User: How does this antibody Fv sit on its target, an ArsR family transcriptional regulator from a Candidatus Bathyarchaeota archaeon?

Target: MSVKTWKFQPLQMVIIEFLEKKGSLTDIELLEALKFSSLYKDLSFNELNKVLMRMEIGGLIFVSPLTKGRRLVQLNKK

Starting design: VH: QVQLQQSGAELVKPGASVKLSCKASGYTFTYDIIYWVKQRPGQGLEWIGEIDLLYEKINFNEKFKSKATLTVDKSSSTAYMQLSSLTSEDSAVYYCTRGDFMKYWGQGTLVTVSA VL: DIQMTQSPASLSVSVGETVTITCRASENIPLEVAWYQQKQGKSPQLLVYALSNRGDGVPSRFSGSGSGTQYSLKINSLQSEDFGSYYCQHSSDDSETFGGGTKLEIK

The predicted pose of the binder on its target:
Amino acid sequence: MSVKTWKFQPLQMVIIEFLEKKGSLTDIELLEALKFSSLYKDLSFNELNKVLMRMEIGGLIFVSPLTKGRRLVQLNKK
Amino acid sequence: QVQLQQSGAELVKPGASVKLSCKASGYTFTYDIIYWVKQRPGQGLEWIGEIDLLYEKINFNEKFKSKATLTVDKSSSTAYMQLSSLTSEDSAVYYCTRGDFMKYWGQGTLVTVSA
Amino acid sequence: DIQMTQSPASLSVSVGETVTITCRASENIPLEVAWYQQKQGKSPQLLVYALSNRGDGVPSRFSGSGSGTQYSLKINSLQSEDFGSYYCQHSSDDSETFGGGTKLEIK
């Protein structure tokens, strides 16, 4: 049994780890970083946006609009 | 690690065309914006245009709309800019850049137009 | 059509000084202003994006600020590696506009 079949980090936790290391990322930069992992190589932009919306509603992140349909994603400081 | 490798220097005659290339490695061209920037010797930066791959949209600086043609070959992760009807005013270094704030820059391609 | 007027065009300063470079927009703009550094013979590099966010690996001595029509890049305690040219840039939904540049030289 491989390590990947019994271990799963929720996508939200991985997103938080990226934001902790980088400070802030655009939604496209975040998608690209996630897609280099074997777990999320098939993640779509629409699927990521749904997760970001849930995280923002939950107070975990702050999402700011940018030009060209991009958004800036940052950890919400509590 | 993202790297942008641009094609080599060009020496061309007035009236000719040239096609410059920009190949990305360590990154896919799925959702990014690819920009092209001109810099004449001793001068500042001038935006030529861009391709937004997420929304499949091309924008140009009006100054360059009839001068430059932008294309992408997604299978080879290579962007192209063709410059037409070259004059001495087109002699410059041309950069490709990519990312949501021109984050990654190629090394530049020198184009020299001389009779 | 937005114009970005950058000043000064050149500046001669010593290591350890604090420098402020400004860009003035021809009208009020959204806060999507970026700053780039270009060292002699090299490609430009991103310093600051979306007004005040530093790019990867950019030292904390660089800071961006502004609102309305006036935007600034501040370099605290200038280092020898900071000499070169600096450009502001405004991004809109369909265009990009660079300032004219500021050449920062050693005194």
């Amino acid at each position: 049994m491989s390590v990947k079949t019994w271990k799963f980090q929720p996508l939200q936790m991985v997103i938080i780890e990226f934001l902790e290391k980088k400070g802030s990322l655009t939604d496209i930069e975040l998608l690209e970083a996630l897609k280099f992992s074997s777990l999320y190589k098939d993640l779509s932009f629409n699927e990521l946006n749904k997760v970001l919306m849930r995280m923002e509603i939950g107070g975990l992140i702050f999402v700011s609009p940018l030009t060209k349909g991009r958004r800036l994603v940052q950890l919400n400081k509590k | 690690q993202v790297q942008l490798q641009q094609s080599g220097a060009e020496l061309v005659k007035p009236g000719a065309s040239v096609k410059l290339s920009c190949k990305a490695s360590g990154y896919t061209f799925t959702y990014d914006i690819i920009y092209w920037v001109k810099q004449r010797p001793g001068q500042g930066l001038e935006w030529i245009g861009e391709i937004d791959l997420l929304y499949e949209k091309i924008n140009f600086n009006e100054k360059f709309k009839s001068k430059a043609t932008l294309t992408v070959d997604k299978s080879s992760s290579t962007a192209y800019m063709q410059l037409s009807s070259l004059t001495s005013e087109d002699s410059a270094v041309y950069y490709c850049t990519r990312g949501d704030f021109m984050k990654y820059w190629g090394q530049g391609t020198l184009v020299t137009v001389s009779a | 059509d937005i114009q970005m007027t950058q000043s000064p065009a050149s500046l001669s300063v010593s290591v350890g000084e604090t420098v402020t470079i400004t860009c003035r927009a021809s009208e009020n703009i959204p806060l999507e202003v970026a700053w780039y550094q270009q060292k002699q013979g090299k490609s430009p590099q991103l310093l600051v994006y979306a007004l005040s966010n530093r790019g990867d690996g950019v030292p904390s001595r660089f800071s961006g600020s502004g609102s309305g029509t006036q935007y600034s890049l501040k370099i605290n305690s200038l280092q020898s590696e900071d000499f070169g040219s600096y450009y502001c840039q405004h991004s809109s939904d369909d265009s990009e506009t660079f300032g004219g540049g500021t050449k920062l030289e050693i005194k």

Reply: The structures and binding effects here are computed, so they are plausible estimates rather than measurements. H: and L: mark the binder's heavy and light chains, each numbered sequentially; target residues have no prefix.

The Fv surrounds the target loop at Lys68 and Gly69. H:Glu50 and L:Glu96 form salt bridges with Lys68, as H:Asp52 and H:Asp100 do with Arg70. L:Glu32 hydrogen-bonds to Thr67, while H:Tyr31 and H:Leu54 cover a helical surface around Ile28.

User: Evaluate how L:Glu32 to Asn with L:Glu96 to Asp affects this binder.

Reply: It is predicted to outperform the start, and becomes the working design. The shorter side chains keep the Thr67 hydrogen bonds and Lys68 salt bridge. L:Asn32 gives up Leu66, but L:Leu31 now meets it and L:Ala50 reaches Leu72. The light chain may fit more closely, though neither mutation can be credited alone.

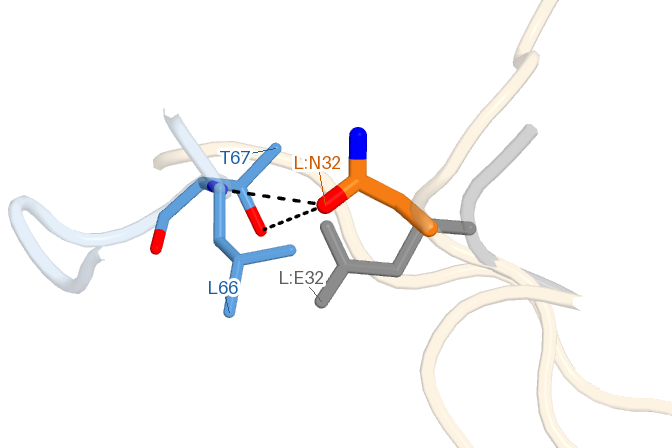
L:Glu32 to Asn beside Leu66 and Thr67, with the old side chain gray, the new one orange and target residues blue. Only one of the repeated predictions is pictured each time, with dashes for its possible hydrogen bonds; the text goes by what most predictions agree on, which may be fewer bonds.

User: Which way does binding move with H:Tyr31 to Phe?

Reply: Neither way in the prediction, so tyrosine stays. The ring trades Ile28 for Lys35, keeping Leu31 and the backbone hydrogen bond to Arg70. The hydroxyl seems dispensable.

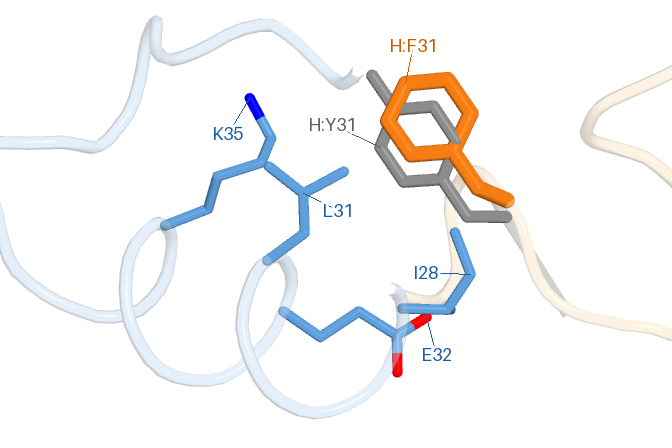
H:Tyr31 to Phe near Ile28, Leu31, Glu32 and Lys35.

User: How's binding affected by L:Ala50 to Glu with L:Ser92 to Trp?

Reply: Very negatively, as modelled, and both are dropped. L:Glu50 leaves Leu72 for Leu66 and hydrogen-bonds to Thr67, while L:Asn32 loses both its bonds to that residue. L:Trp92 keeps the backbone bond to Lys68. Competition for Thr67 may be the trouble, though tryptophan's bulk could contribute.

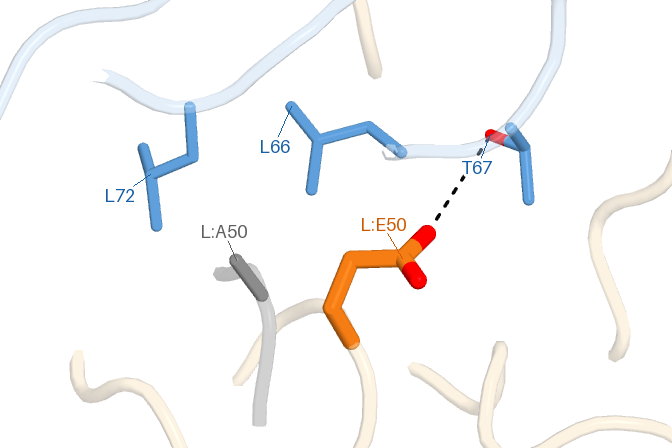
L:Ala50 to Glu with Leu66, Thr67 and Leu72.

User: Does H:Leu54 to Glu with L:Asp96 to Pro favor or disfavor binding?

Reply: It strongly disfavors predicted binding, so neither is kept. Leucine's contacts with Ile28, Phe45 and Arg70 vanish, as does aspartate's salt bridge to Lys68. The Fv shifts, and H:Asp52 loses its bridge to Arg70. Adding charge beside a hydrophobic patch and removing a partner for lysine could both be costly.

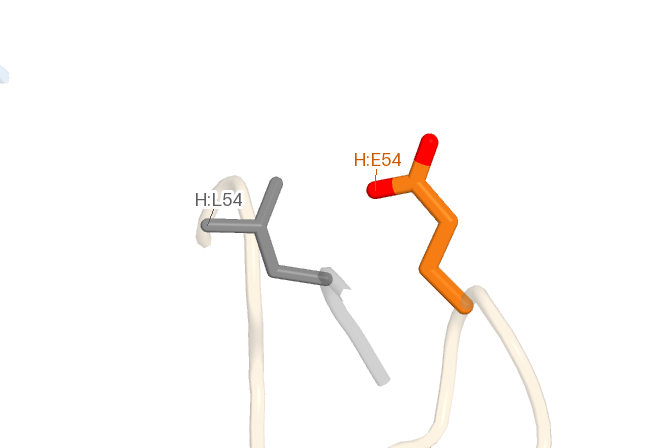
H:Leu54 to Glu, with the old binder laid onto the new pose.

User: What's the predicted effect of H:Phe29 to Leu?

Reply: Neutral. Leucine rests against Glu32, where phenylalanine has no lasting contact, but this brings no evident benefit. The working design stands.

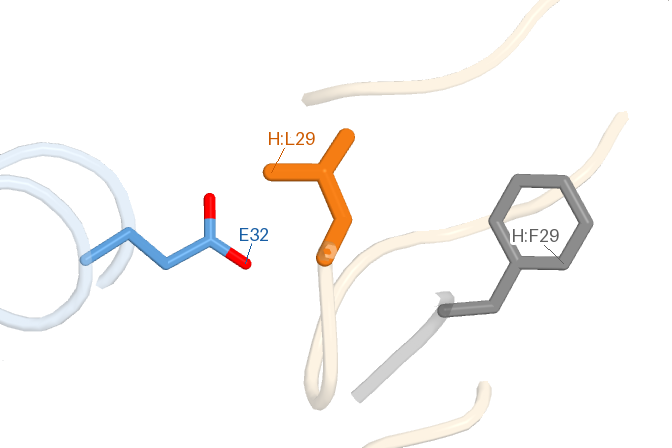
H:Phe29 to Leu beside Glu32.

User: Does H:Leu54 to Val with H:Phe101 to Trp bind less well than the working design?

Reply: Yes, far less well by prediction, and both are discarded. Valine keeps Ile28 and Arg70 but falls short of Phe45; tryptophan touches Leu66 as phenylalanine does. Hydrogen bonds from H:Tyr31 to Arg70 and L:Asn32 to the Thr67 side chain disappear, suggesting that one or both size changes disturb the wider fit.

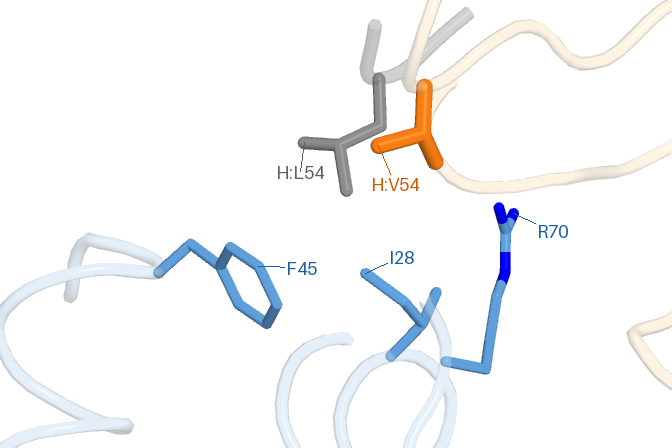
H:Leu54 to Val with Ile28, Phe45 and Arg70.

User: How does L:Ile29 to Leu compare with the working design?

Reply: It is expected to outperform it, and is carried forward. Leucine lies against Thr67, which isoleucine does not steadily reach, perhaps because leucine branches farther from the backbone. H:Phe29 also meets Glu32. The gain comes despite losing salt bridges from H:Lys103 to Glu29 and L:Asp56 to Lys22.

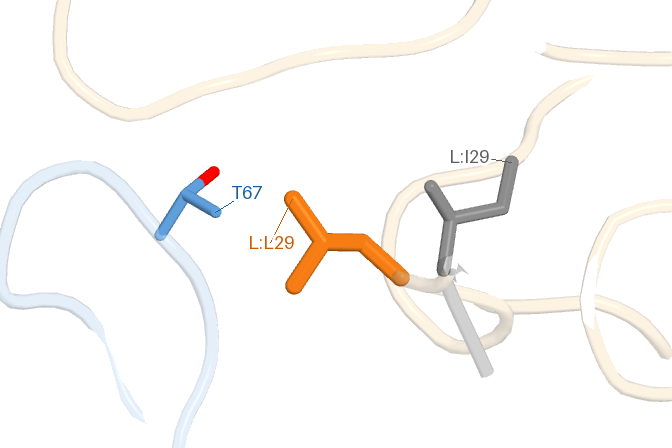
L:Ile29 to Leu beside Thr67.

User: For H:Glu50 to Asp with L:Ser91 to Thr, indicate the direction of any change.

Reply: Downward: computed binding deteriorates, so neither stays. H:Asp50 still pairs with Lys68, and threonine presses on that lysine where serine only grazes it. However, L:Ser92 loses its backbone bond to Lys68 and L:Leu29 leaves Thr67, so the grip on the loop may loosen.

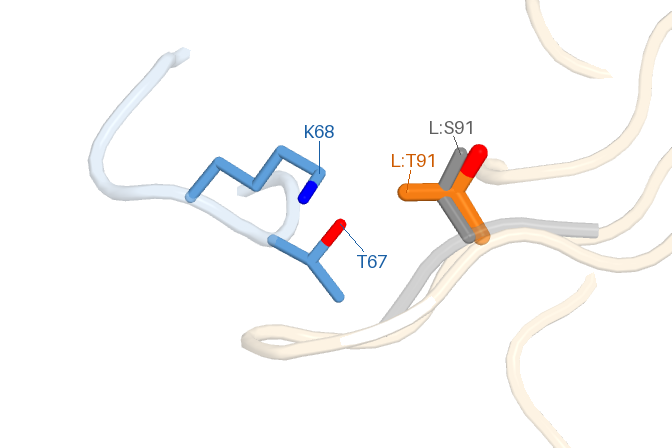
L:Ser91 to Thr near Thr67 and Lys68.

User: How's binding affected by H:Phe29 to Met with L:Asn32 to Lys?

Reply: Negatively, in the prediction, leaving the working design unchanged. Methionine loses the Glu32 contact. Lysine still touches Thr67 but lacks asparagine's hydrogen bonds to its backbone and side chain, and H:Tyr55 loses its bond to Gly69. Either mutation could be responsible.

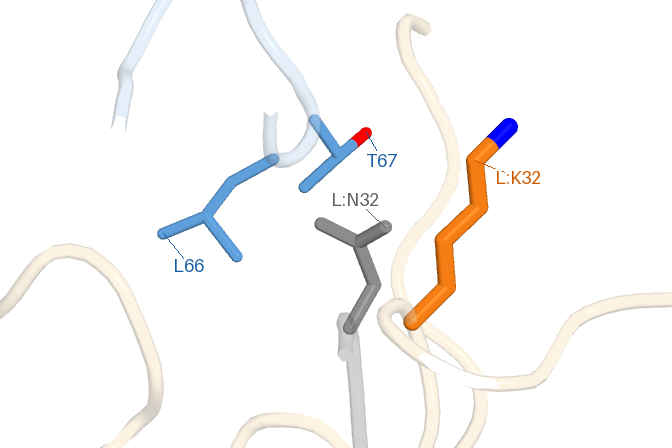
L:Asn32 to Lys beside Leu66 and Thr67.

User: Comment on whether H:Leu54 to Ser with L:Ser95 to Tyr favors or disfavors binding.

Reply: It is predicted to do neither, and is not adopted. H:Ser54 replaces leucine's nonpolar contacts with a hydrogen bond to Arg70, while L:Tyr95 only brushes Lys68, losing a backbone bond. The new hydrogen bond and a restored bridge from H:Lys103 to Glu29 may compensate.

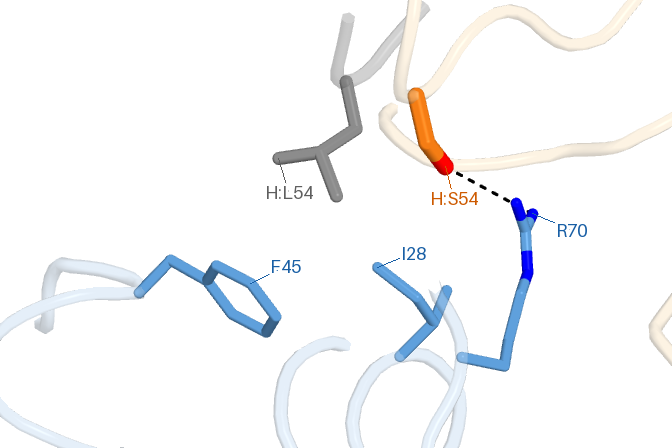
H:Leu54 to Ser with Ile28, Phe45 and Arg70.

User: What's the effect of L:Asn53 to Phe?

Reply: Neutral, as computed, so asparagine remains. Its hydrogen bond to Ser24 gives way to a ring lying across Ser24, Leu72 and Gln74, apparently an even exchange.

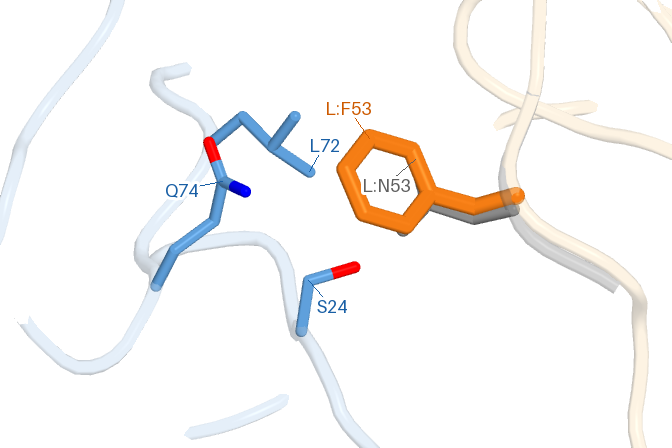
L:Asn53 to Phe near Ser24, Leu72 and Gln74.

User: Does L:Leu31 to Met with L:Ser92 to Thr bind less well?

Reply: Yes, it is predicted to bind less well, and is set aside. Methionine, like leucine, only skims the strand from Ser64 to Leu66, and threonine keeps the backbone bond to Lys68. Those contacts explain little; the cost may come from L:Leu29 and L:Asp93 losing touch with Thr67.

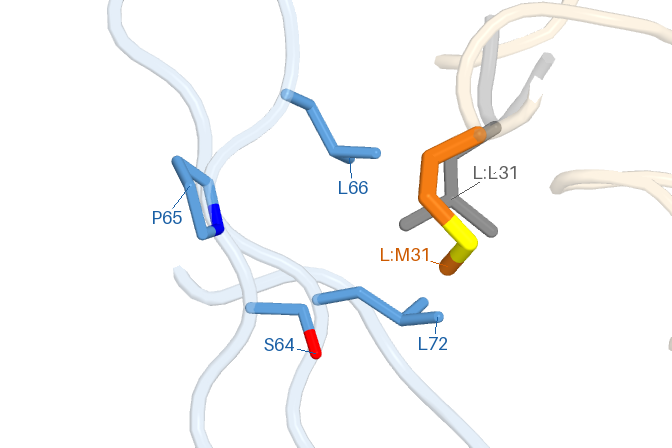
L:Leu31 to Met with Ser64, Pro65, Leu66 and Leu72.

User: Evaluate L:Asn32 to Lys on its own.

Reply: It is expected to underperform the working design, which keeps asparagine. Both Thr67 hydrogen bonds disappear again, so this mutation is enough to do harm without H:Met29. A short amide can both donate and accept hydrogen bonds, which probably suits Thr67 better than a long side chain that only donates.

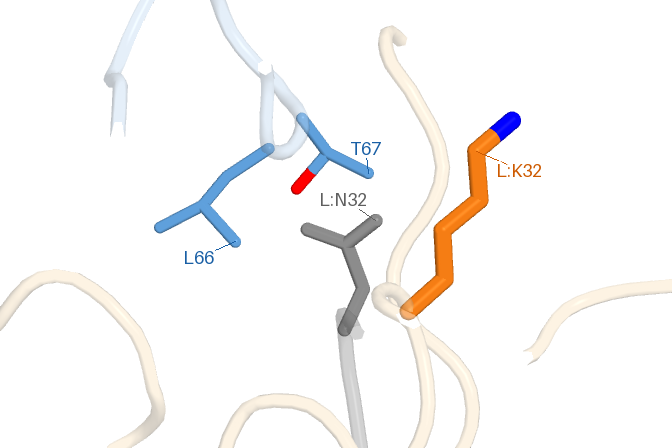
L:Asn32 to Lys alone, beside Leu66 and Thr67.

User: In which direction does H:Leu54 to Phe move binding?

Reply: Upward: predicted binding improves, and the mutation joins the working design. Phenylalanine keeps Ile28 and Phe45 and exchanges Arg70 for Leu31, while H:Tyr55 also settles against Ile28. The larger ring seems to cover this hydrophobic patch more fully.

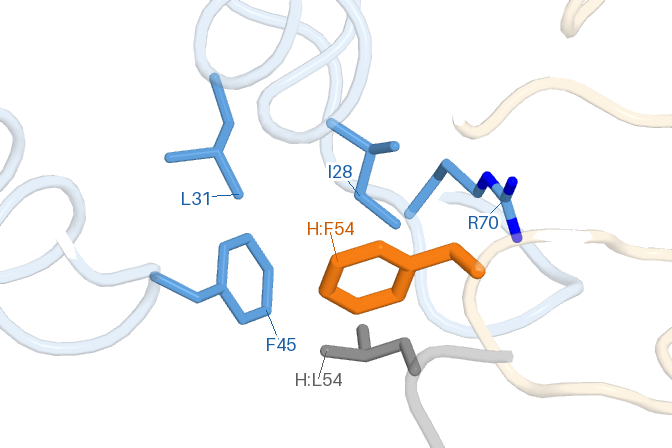
H:Leu54 to Phe with Ile28, Leu31, Phe45 and Arg70.

User: How's binding affected by H:Tyr55 to Trp?

Reply: It isn't, really, according to the prediction, so tyrosine stays. Tryptophan preserves the Ile28 and Gly69 contacts, including the hydrogen bond to the Gly69 backbone. It also reaches Phe45, which may add little with H:Phe54 already there.

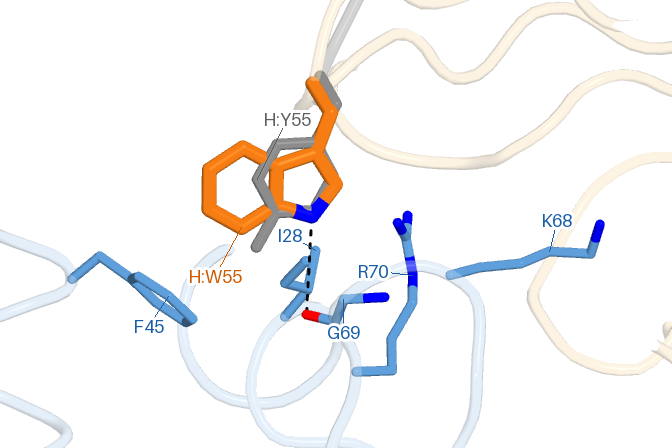
H:Tyr55 to Trp among Ile28, Phe45, Lys68, Gly69 and Arg70.

User: Which design is best overall?

Reply: The one combining H:Leu54 to Phe, L:Ile29 to Leu, L:Glu32 to Asn and L:Glu96 to Asp. It is predicted to bind far better than the start, with a confidently modelled interface.

Final design: VH: QVQLQQSGAELVKPGASVKLSCKASGYTFTYDIIYWVKQRPGQGLEWIGEIDLFYEKINFNEKFKSKATLTVDKSSSTAYMQLSSLTSEDSAVYYCTRGDFMKYWGQGTLVTVSA VL: DIQMTQSPASLSVSVGETVTITCRASENLPLNVAWYQQKQGKSPQLLVYALSNRGDGVPSRFSGSGSGTQYSLKINSLQSEDFGSYYCQHSSDDSDTFGGGTKLEIK

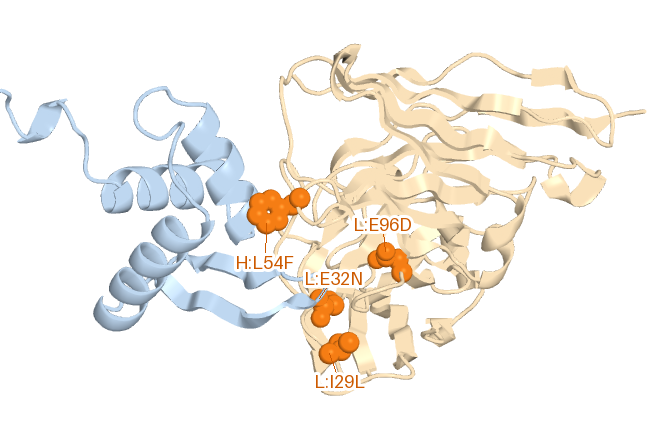
The final complex, with the target pale blue, the binder pale orange and side chains that differ from the start as orange spheres.

User: What does this target want from a binder?

Reply: The predictions favor acidic partners for two basic residues: H:Glu50 and L:Asp96 for Lys68, and H:Asp52 and H:Asp100 for Arg70. They also favor hydrogen bonds to Thr67 and Lys68, from a compact amide at L:32 and the backbone around L:Ser92. Leucine helps at L:29, although its Thr67 contact does not persist in the final complex.

On the helical patch of Ile28, Leu31 and Phe45, phenylalanine does best among the residues tried at H:54, though serine is tolerated in one pairing. The flanking H:31 and H:55 accept another aromatic ring without gain.

The predictions argue against lysine at L:32 and other changes that break its neighborhood's hydrogen bonds to Thr67. The largest setbacks come from pairs, so blame stays unassigned: L:Glu50 with L:Trp92, H:Glu54 with L:Pro96, and H:Val54 with H:Trp101. Each disrupts polar contacts along Thr67 to Arg70, the stretch these predictions most favor holding securely.